# Fitting a nanobody to an acidic helix of YhbY

A helix studded with glutamates poses an awkward problem. Its carboxylates are comfortable in water, and a binder that covers them must replace the hydrogen bonds it takes away. Our site on YhbY, a ribosome assembly RNA-binding protein from Sporosarcina, mixes such glutamates with lysines and small alanines.

Target sequence: MLTNKQKSFLRGESNRLQPLVHIGKSGLTESVITQIEEALEAKELIKVTILQNCDQDKNEIAAKLEEQVGIEVVQVIGKIIVLYKESVEKKRIELP

Starting nanobody: QVQLQESGGGLVQPGGSLRLSCAASGFTPGEYSMSWVRQAPGEGREWVSSIVGFNDNTYYADSVKGRFTIARDNVKNTLYLLMDSLKSDDTAVYYCAKRVYDRRSRRPIEYWGQGTQVTVSS

The predicted pose of the binder on its target:
Amino acid sequence: MLTNKQKSFLRGESNRLQPLVHIGKSGLTESVITQIEEALEAKELIKVTILQNCDQDKNEIAAKLEEQVGIEVVQVIGKIIVLYKESVEKKRIELP
Amino acid sequence: QVQLQESGGGLVQPGGSLRLSCAASGFTPGEYSMSWVRQAPGEGREWVSSIVGFNDNTYYADSVKGRFTIARDNVKNTLYLLMDSLKSDDTAVYYCAKRVYDRRSRRPIEYWGQGTQVTVSS
């Protein structure tokens, strides 16, 4: 579980990131969760965008993502969710 | 065997408060995420609030933030929804739900209670 200091650090690191995964009309599907988990293993810190045609509540999506083992929700703002997961194979981000 | 039973609903005036309970058996609530979902007449189900397993982080729909509080008591195996500042738009049947991911079928399995009616009427 990330500390407030670690979340603040990750929020700062995420500012330069482009959204990597988009959640559209079908919402948070198992296919999208798998895509997110693969992206997190590759990069550890990603942005996910909720498209305007998605009817699912952004906070519901954030809760469901945090249910996944090892996924931490760093930030929910507007239509952006910032996620962190420590890589199993190669750690890339050194947390304070 | 998973069983969920809601209670605490009733008729209340706008601005009033209610405390919903969900008695749970067949699992340890603190280890799994649990949710409140509501359904108004003629409407689809609307997610209200969740408490995430393992870390107890809470999430709320924007329509209820600041008015509703989700909590659980792991000793009693009971999930609560404390509802304050109730509005007519909160009128619905409220369900508690437990969500489990079944890795074999690659599907979420959701367990639902039978619901408790909340009516907010002046």

All structures and binding effects here come from computation, not experiment. Numbering runs sequentially along each chain, with no antibody scheme. Each round tests one nanobody substitution against the incumbent, the best design so far.

## Round 1: Y59R

Y59R, in CDR2, would impair recognition of the target. True? True, predicted recognition suffers badly. The tyrosine rests against target A62, A63 and E66 and hydrogen-bonds to E66. Arginine yields no reliable binding pose, suggesting that opposite charge cannot replace the ring's fit.

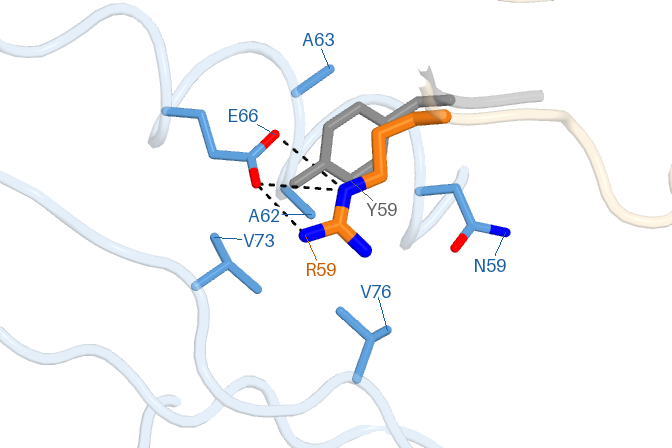
Y59R, with the old side chain gray, the new one orange, and target residues including A62, A63 and E66 blue. Throughout, dashed lines are the polar contacts of just the one model drawn; the description keeps to bonds found in a majority of the models.

## Round 2: F54R

Does F54R raise, lower or preserve predicted binding? It raises it, and the variant becomes the incumbent. This CDR2 phenylalanine has no consistent partner, whereas arginine grazes target E66, Q68, G70, I71 and E72. A flexible cation plausibly suits this acidic patch at the helix's end.

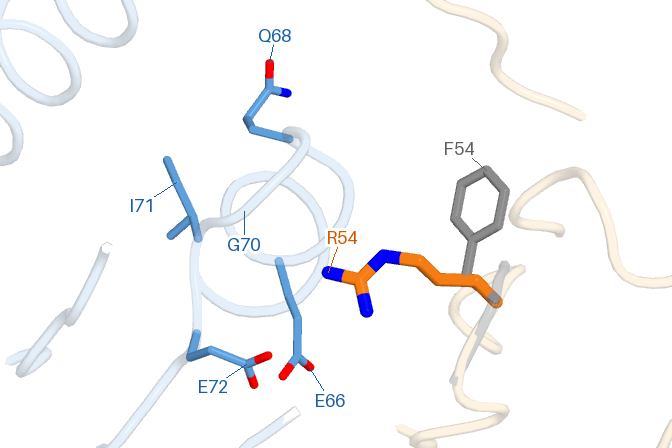
F54R with target E66, Q68, G70, I71 and E72.

## Round 3: N57M

Does N57M tend to improve or spoil binding? It is predicted to spoil it severely. In CDR2, asparagine touches and hydrogen-bonds to target E66. Methionine, which cannot donate that bond, only brushes target K7, and binder R99 loses its packing against target K64.

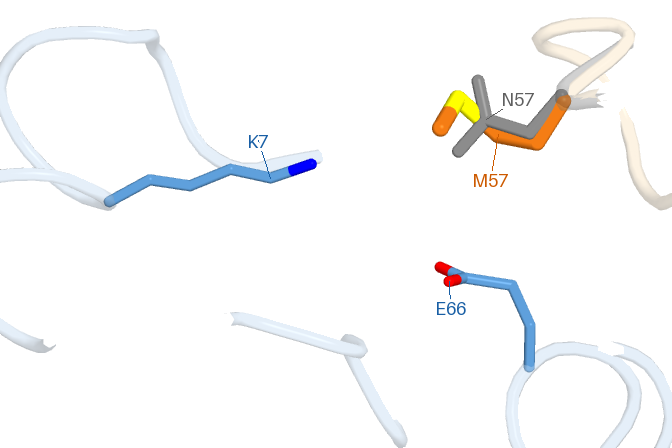
N57M with target K7 and E66.

## Round 4: S33I

Is the effect of S33I on computed affinity positive, negative or null? Negative. The CDR1 serine touches target E67, and isoleucine reaches A63 as well. Binder E31 also meets target V69, but binder D62 loses its hydrogen bond to target N59. The added bulk may shift the nanobody unfavorably.

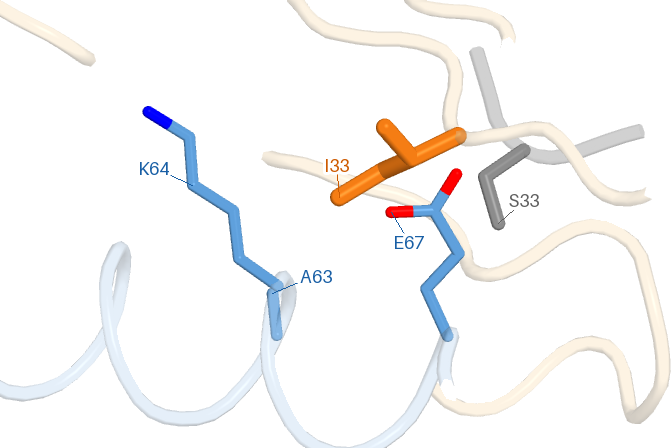
S33I with target A63, K64 and E67.

## Round 5: G30N

How does predicted affinity change with G30N? It rises, and the substitution is kept. Neither residue steadily contacts the target, yet binder Y32 now touches target E67, binder S33 gains a backbone hydrogen bond to it, and binder Y59 meets target N59. Replacing flexible glycine may steady CDR1.

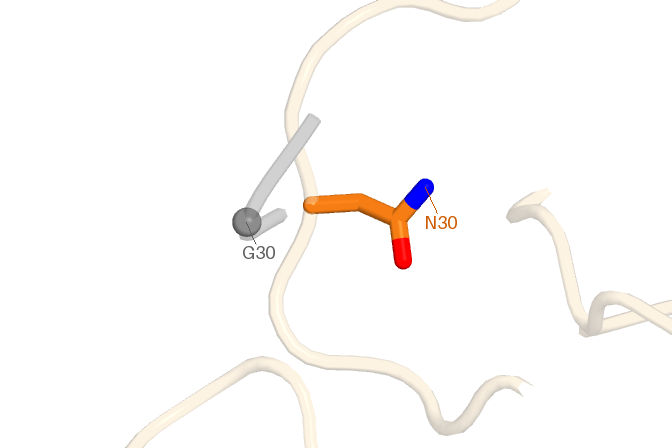
G30N, with the old binder laid onto the new pose.

## Round 6: N55K

N55K would impair recognition. True? True, modelled recognition drops sharply. The CDR2 asparagine skims target M1 and E66, while lysine leans on M1 and forms a salt bridge with E72.

The cost appears to lie elsewhere. In the incumbent, binder R54 hydrogen-bonds to the backbone of target E66 and I71. Both bonds vanish, as does binder S33's backbone bond to target E67.

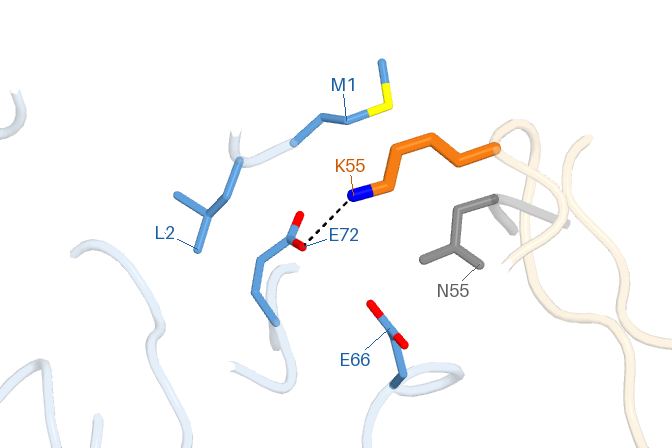
N55K with target M1, L2, E66 and E72.

## Round 7: V52R

Does V52R raise, lower or preserve binding? It greatly lowers predicted binding. The CDR2 valine nestles against target A63 and E67, and arginine leaves no trustworthy pose. A long, charged chain probably cannot fit that space.

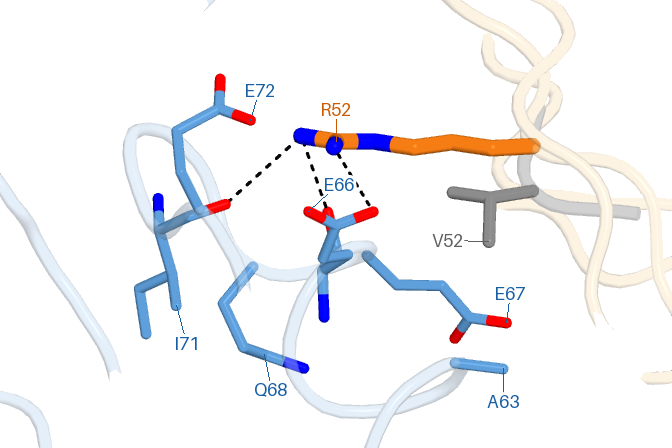
V52R with target residues including A63, E66 and E67.

## Round 8: Y32L

Is Y32L likely to improve or spoil binding? It improves computed binding and joins the incumbent. Both CDR1 residues lie against target E67. Binder R54 gains a hydrogen bond to the backbone of target Q68, although binder S33's backbone bond and some packing by binder Y59 and R99 disappear. The smaller leucine may let the loops settle differently.

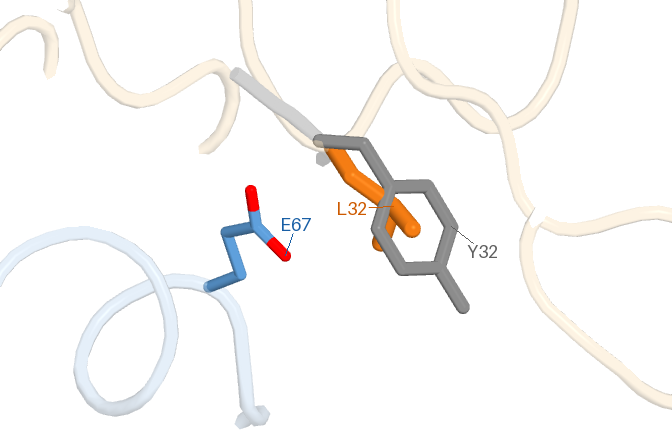
Y32L with target E67.

## Round 9: R99Y

Is the predicted effect of R99Y positive, negative or null? Strongly negative. This CDR3 arginine forms a salt bridge with target E67 and touches target K64 despite their like charges. Tyrosine finds no lasting contact, and binder L32 also lets go of E67. The bridge seems worth the nearby repulsion.

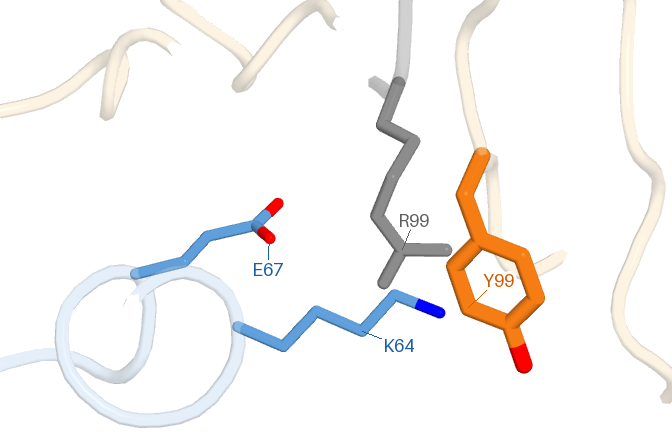
R99Y with target K64 and E67.

## Round 10: V52L

What happens to predicted affinity with V52L? It holds about steady, so the incumbent keeps valine. Both side chains sit against target A63 and E66, suggesting room for one more carbon. Binder N55 gains a hydrogen bond to E66, while binder N57 loses packing there and binder R54 loses its bond to target Q68.

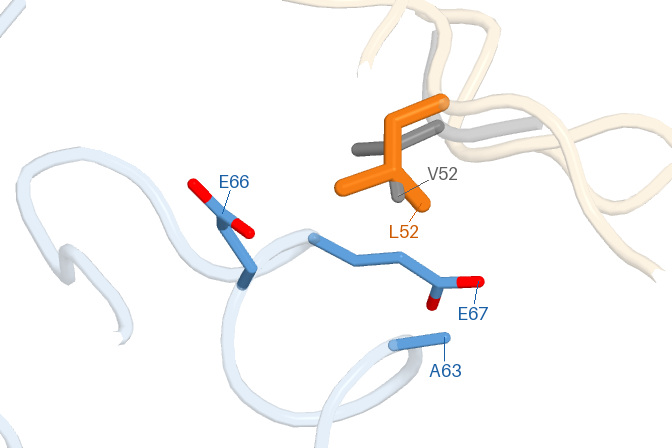
V52L with target A63, E66 and E67.

## Round 11: G53I

G53I would impair recognition. True? Not true; predicted recognition hardly moves, and the incumbent stands. Neither residue at this CDR2 position engages the target steadily, which may explain the tolerance. Binder R54 adds packing against target E66 without evident benefit.

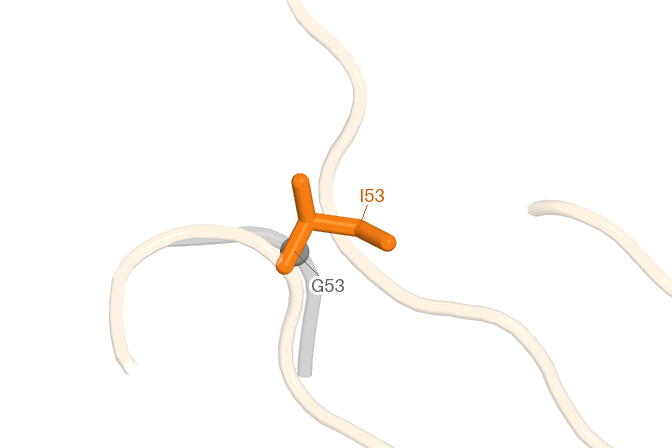
G53I, with no target residue close enough to draw.

## Round 12: L32K

Does L32K raise, lower or preserve modelled binding? It lowers it steeply. Lysine trades leucine's packing against target E67 for a hydrogen bond to that residue's backbone. Binder R54 picks up target M1 but loses its bonds to the backbone of target E66, Q68 and I71, apparently a poor exchange.

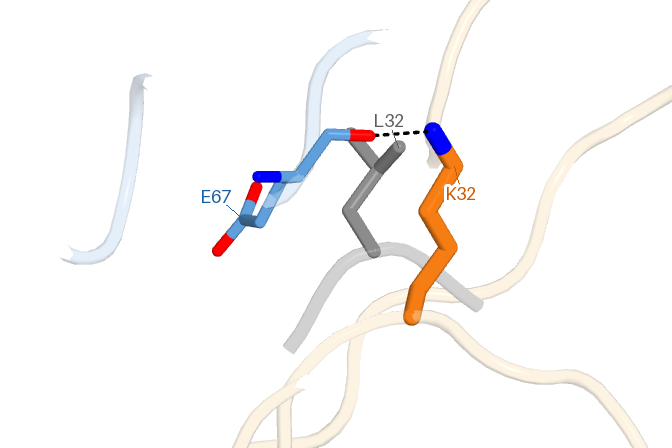
L32K with target E67.

## Round 13: S50M

Would S50M improve or spoil predicted binding? It seems to do neither, so serine stays. This CDR2 residue just reaches target A63, while methionine lies against both A63 and K64. Confining a flexible side chain may cancel the value of the extra contact.

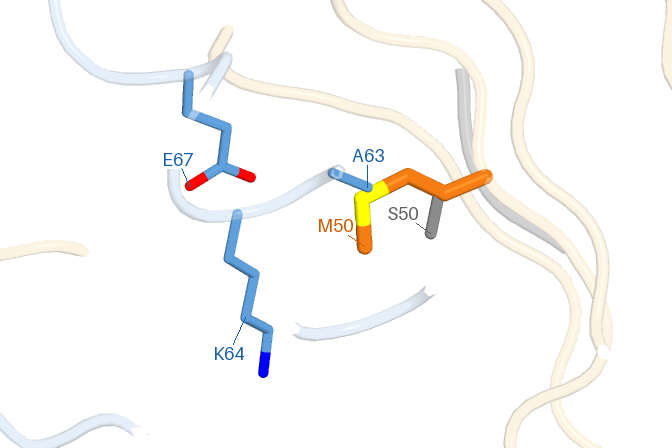
S50M with target A63, K64 and E67.

## Round 14: S50N

Is the expected effect of S50N on affinity positive, negative or null? Negative. Asparagine presses against target A63, which serine only grazes. Since the larger methionine is tolerated, the likelier problem is a polar amide against a methyl group, with no hydrogen bond in return.

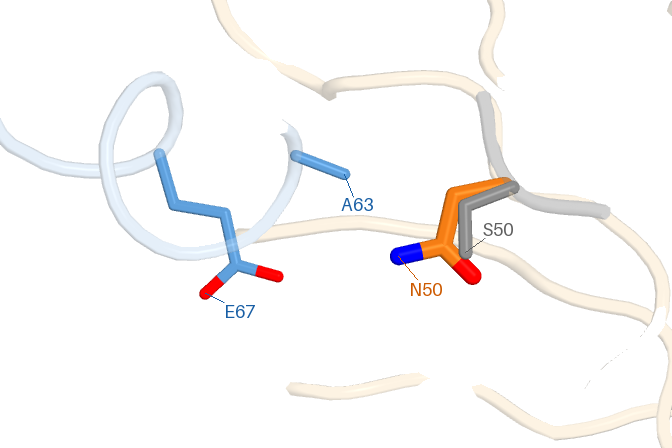
S50N with target A63 and E67.

## Round 15: V52K

How does predicted affinity respond to V52K? It falls a long way. Valine's contacts with target A63 and E66 give way to an uncertain pose. With leucine tolerated and both cations disfavored, this position appears to need a compact hydrocarbon.

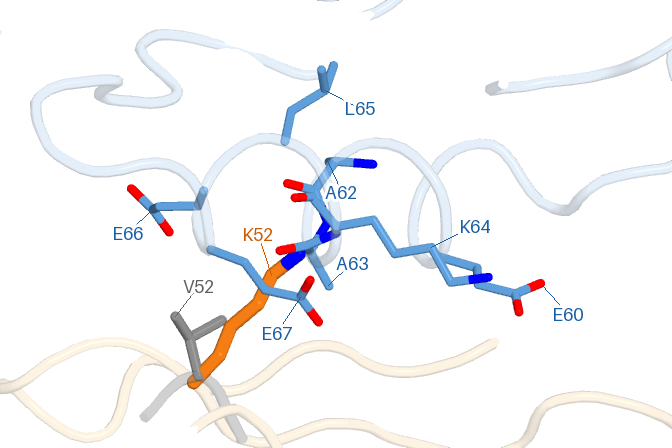
V52K laid onto the earlier design's pose, with target residues including A63, E66 and E67.

## Round 16: L32V

L32V would impair recognition. True? True, predicted recognition weakens. Valine still touches target E67, and binder R107 gains salt bridges to target E30 and E37, but binder R54 loses its bonds to the target backbone. The shorter side chain may alter how the nanobody sits.

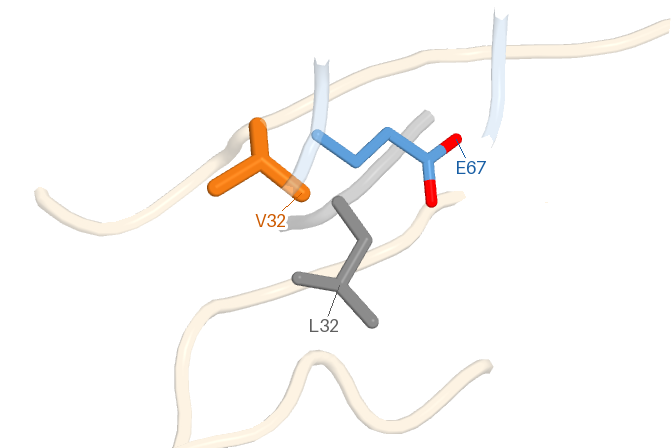
L32V with target E67.

## Round 17: L32R

Does L32R raise, lower or preserve computed binding? It lowers it drastically. Arginine gives up leucine's contact with target E67 and finds no steady replacement. Binder R54 again loses its bonds to the target backbone, as with lysine and valine, suggesting that the two positions are coupled.

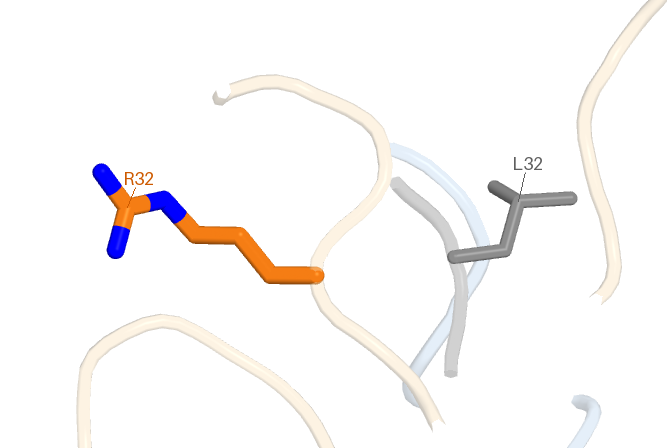
L32R, with the old binder laid onto the new pose.

## Round 18: R99K

Does R99K tend to improve or spoil binding? It is predicted to spoil it badly. Lysine keeps the salt bridge to target E67 and rests on that residue instead of target K64, while binder K65 gains a hydrogen bond to target N59. These contacts do not explain so large a drop, though arginine's broad guanidinium group may matter.

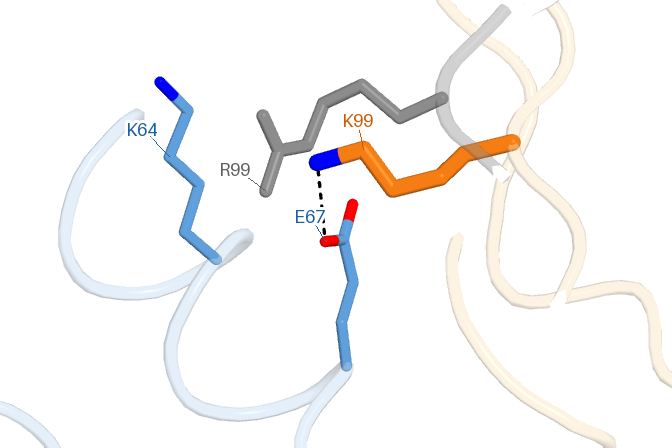
R99K with target K64 and E67.

## The design with G30N, Y32L and F54R

The best design overall carries these three substitutions. Its modelled interface is confident, and its predicted binding is far better than the starting nanobody's.

Final sequence: QVQLQESGGGLVQPGGSLRLSCAASGFTPNELSMSWVRQAPGEGREWVSSIVGRNDNTYYADSVKGRFTIARDNVKNTLYLLMDSLKSDDTAVYYCAKRVYDRRSRRPIEYWGQGTQVTVSS

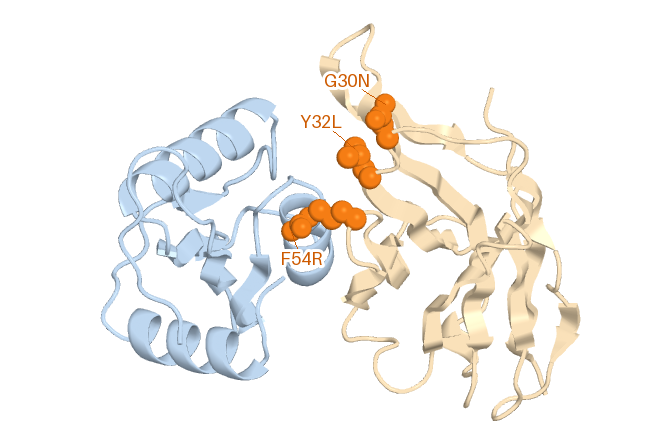
The final complex, with the target pale blue, the binder pale orange and the substituted side chains as orange spheres.

## What this target wants

The predictions favor nonpolar surface over the target's alanines and well-placed hydrogen-bond donors beside its glutamates. Binder Y59 and a valine or leucine at 52 cover target A63. Binder N57 and Y59 bond to target E66, while a small S33 and an arginine at 99 engage target E67. In the binder's framework, W47, Y60 and D62 hold the target stretch from D57 to E60.

They also favor arginine at binder position 54, reaching the backbone of target E66, Q68 and I71. In CDR1, leucine at 32 appears to support those bonds, and asparagine at 30 seems to help indirectly.

The models discourage adding positive charge simply because the site is acidic: it fares poorly at binder positions 32, 52, 55 and 59. They also disfavor isoleucine at 33, asparagine at 50, methionine at 57 and even lysine at 99. A new salt bridge is not expected to pay if it costs R54 its hold on the target backbone.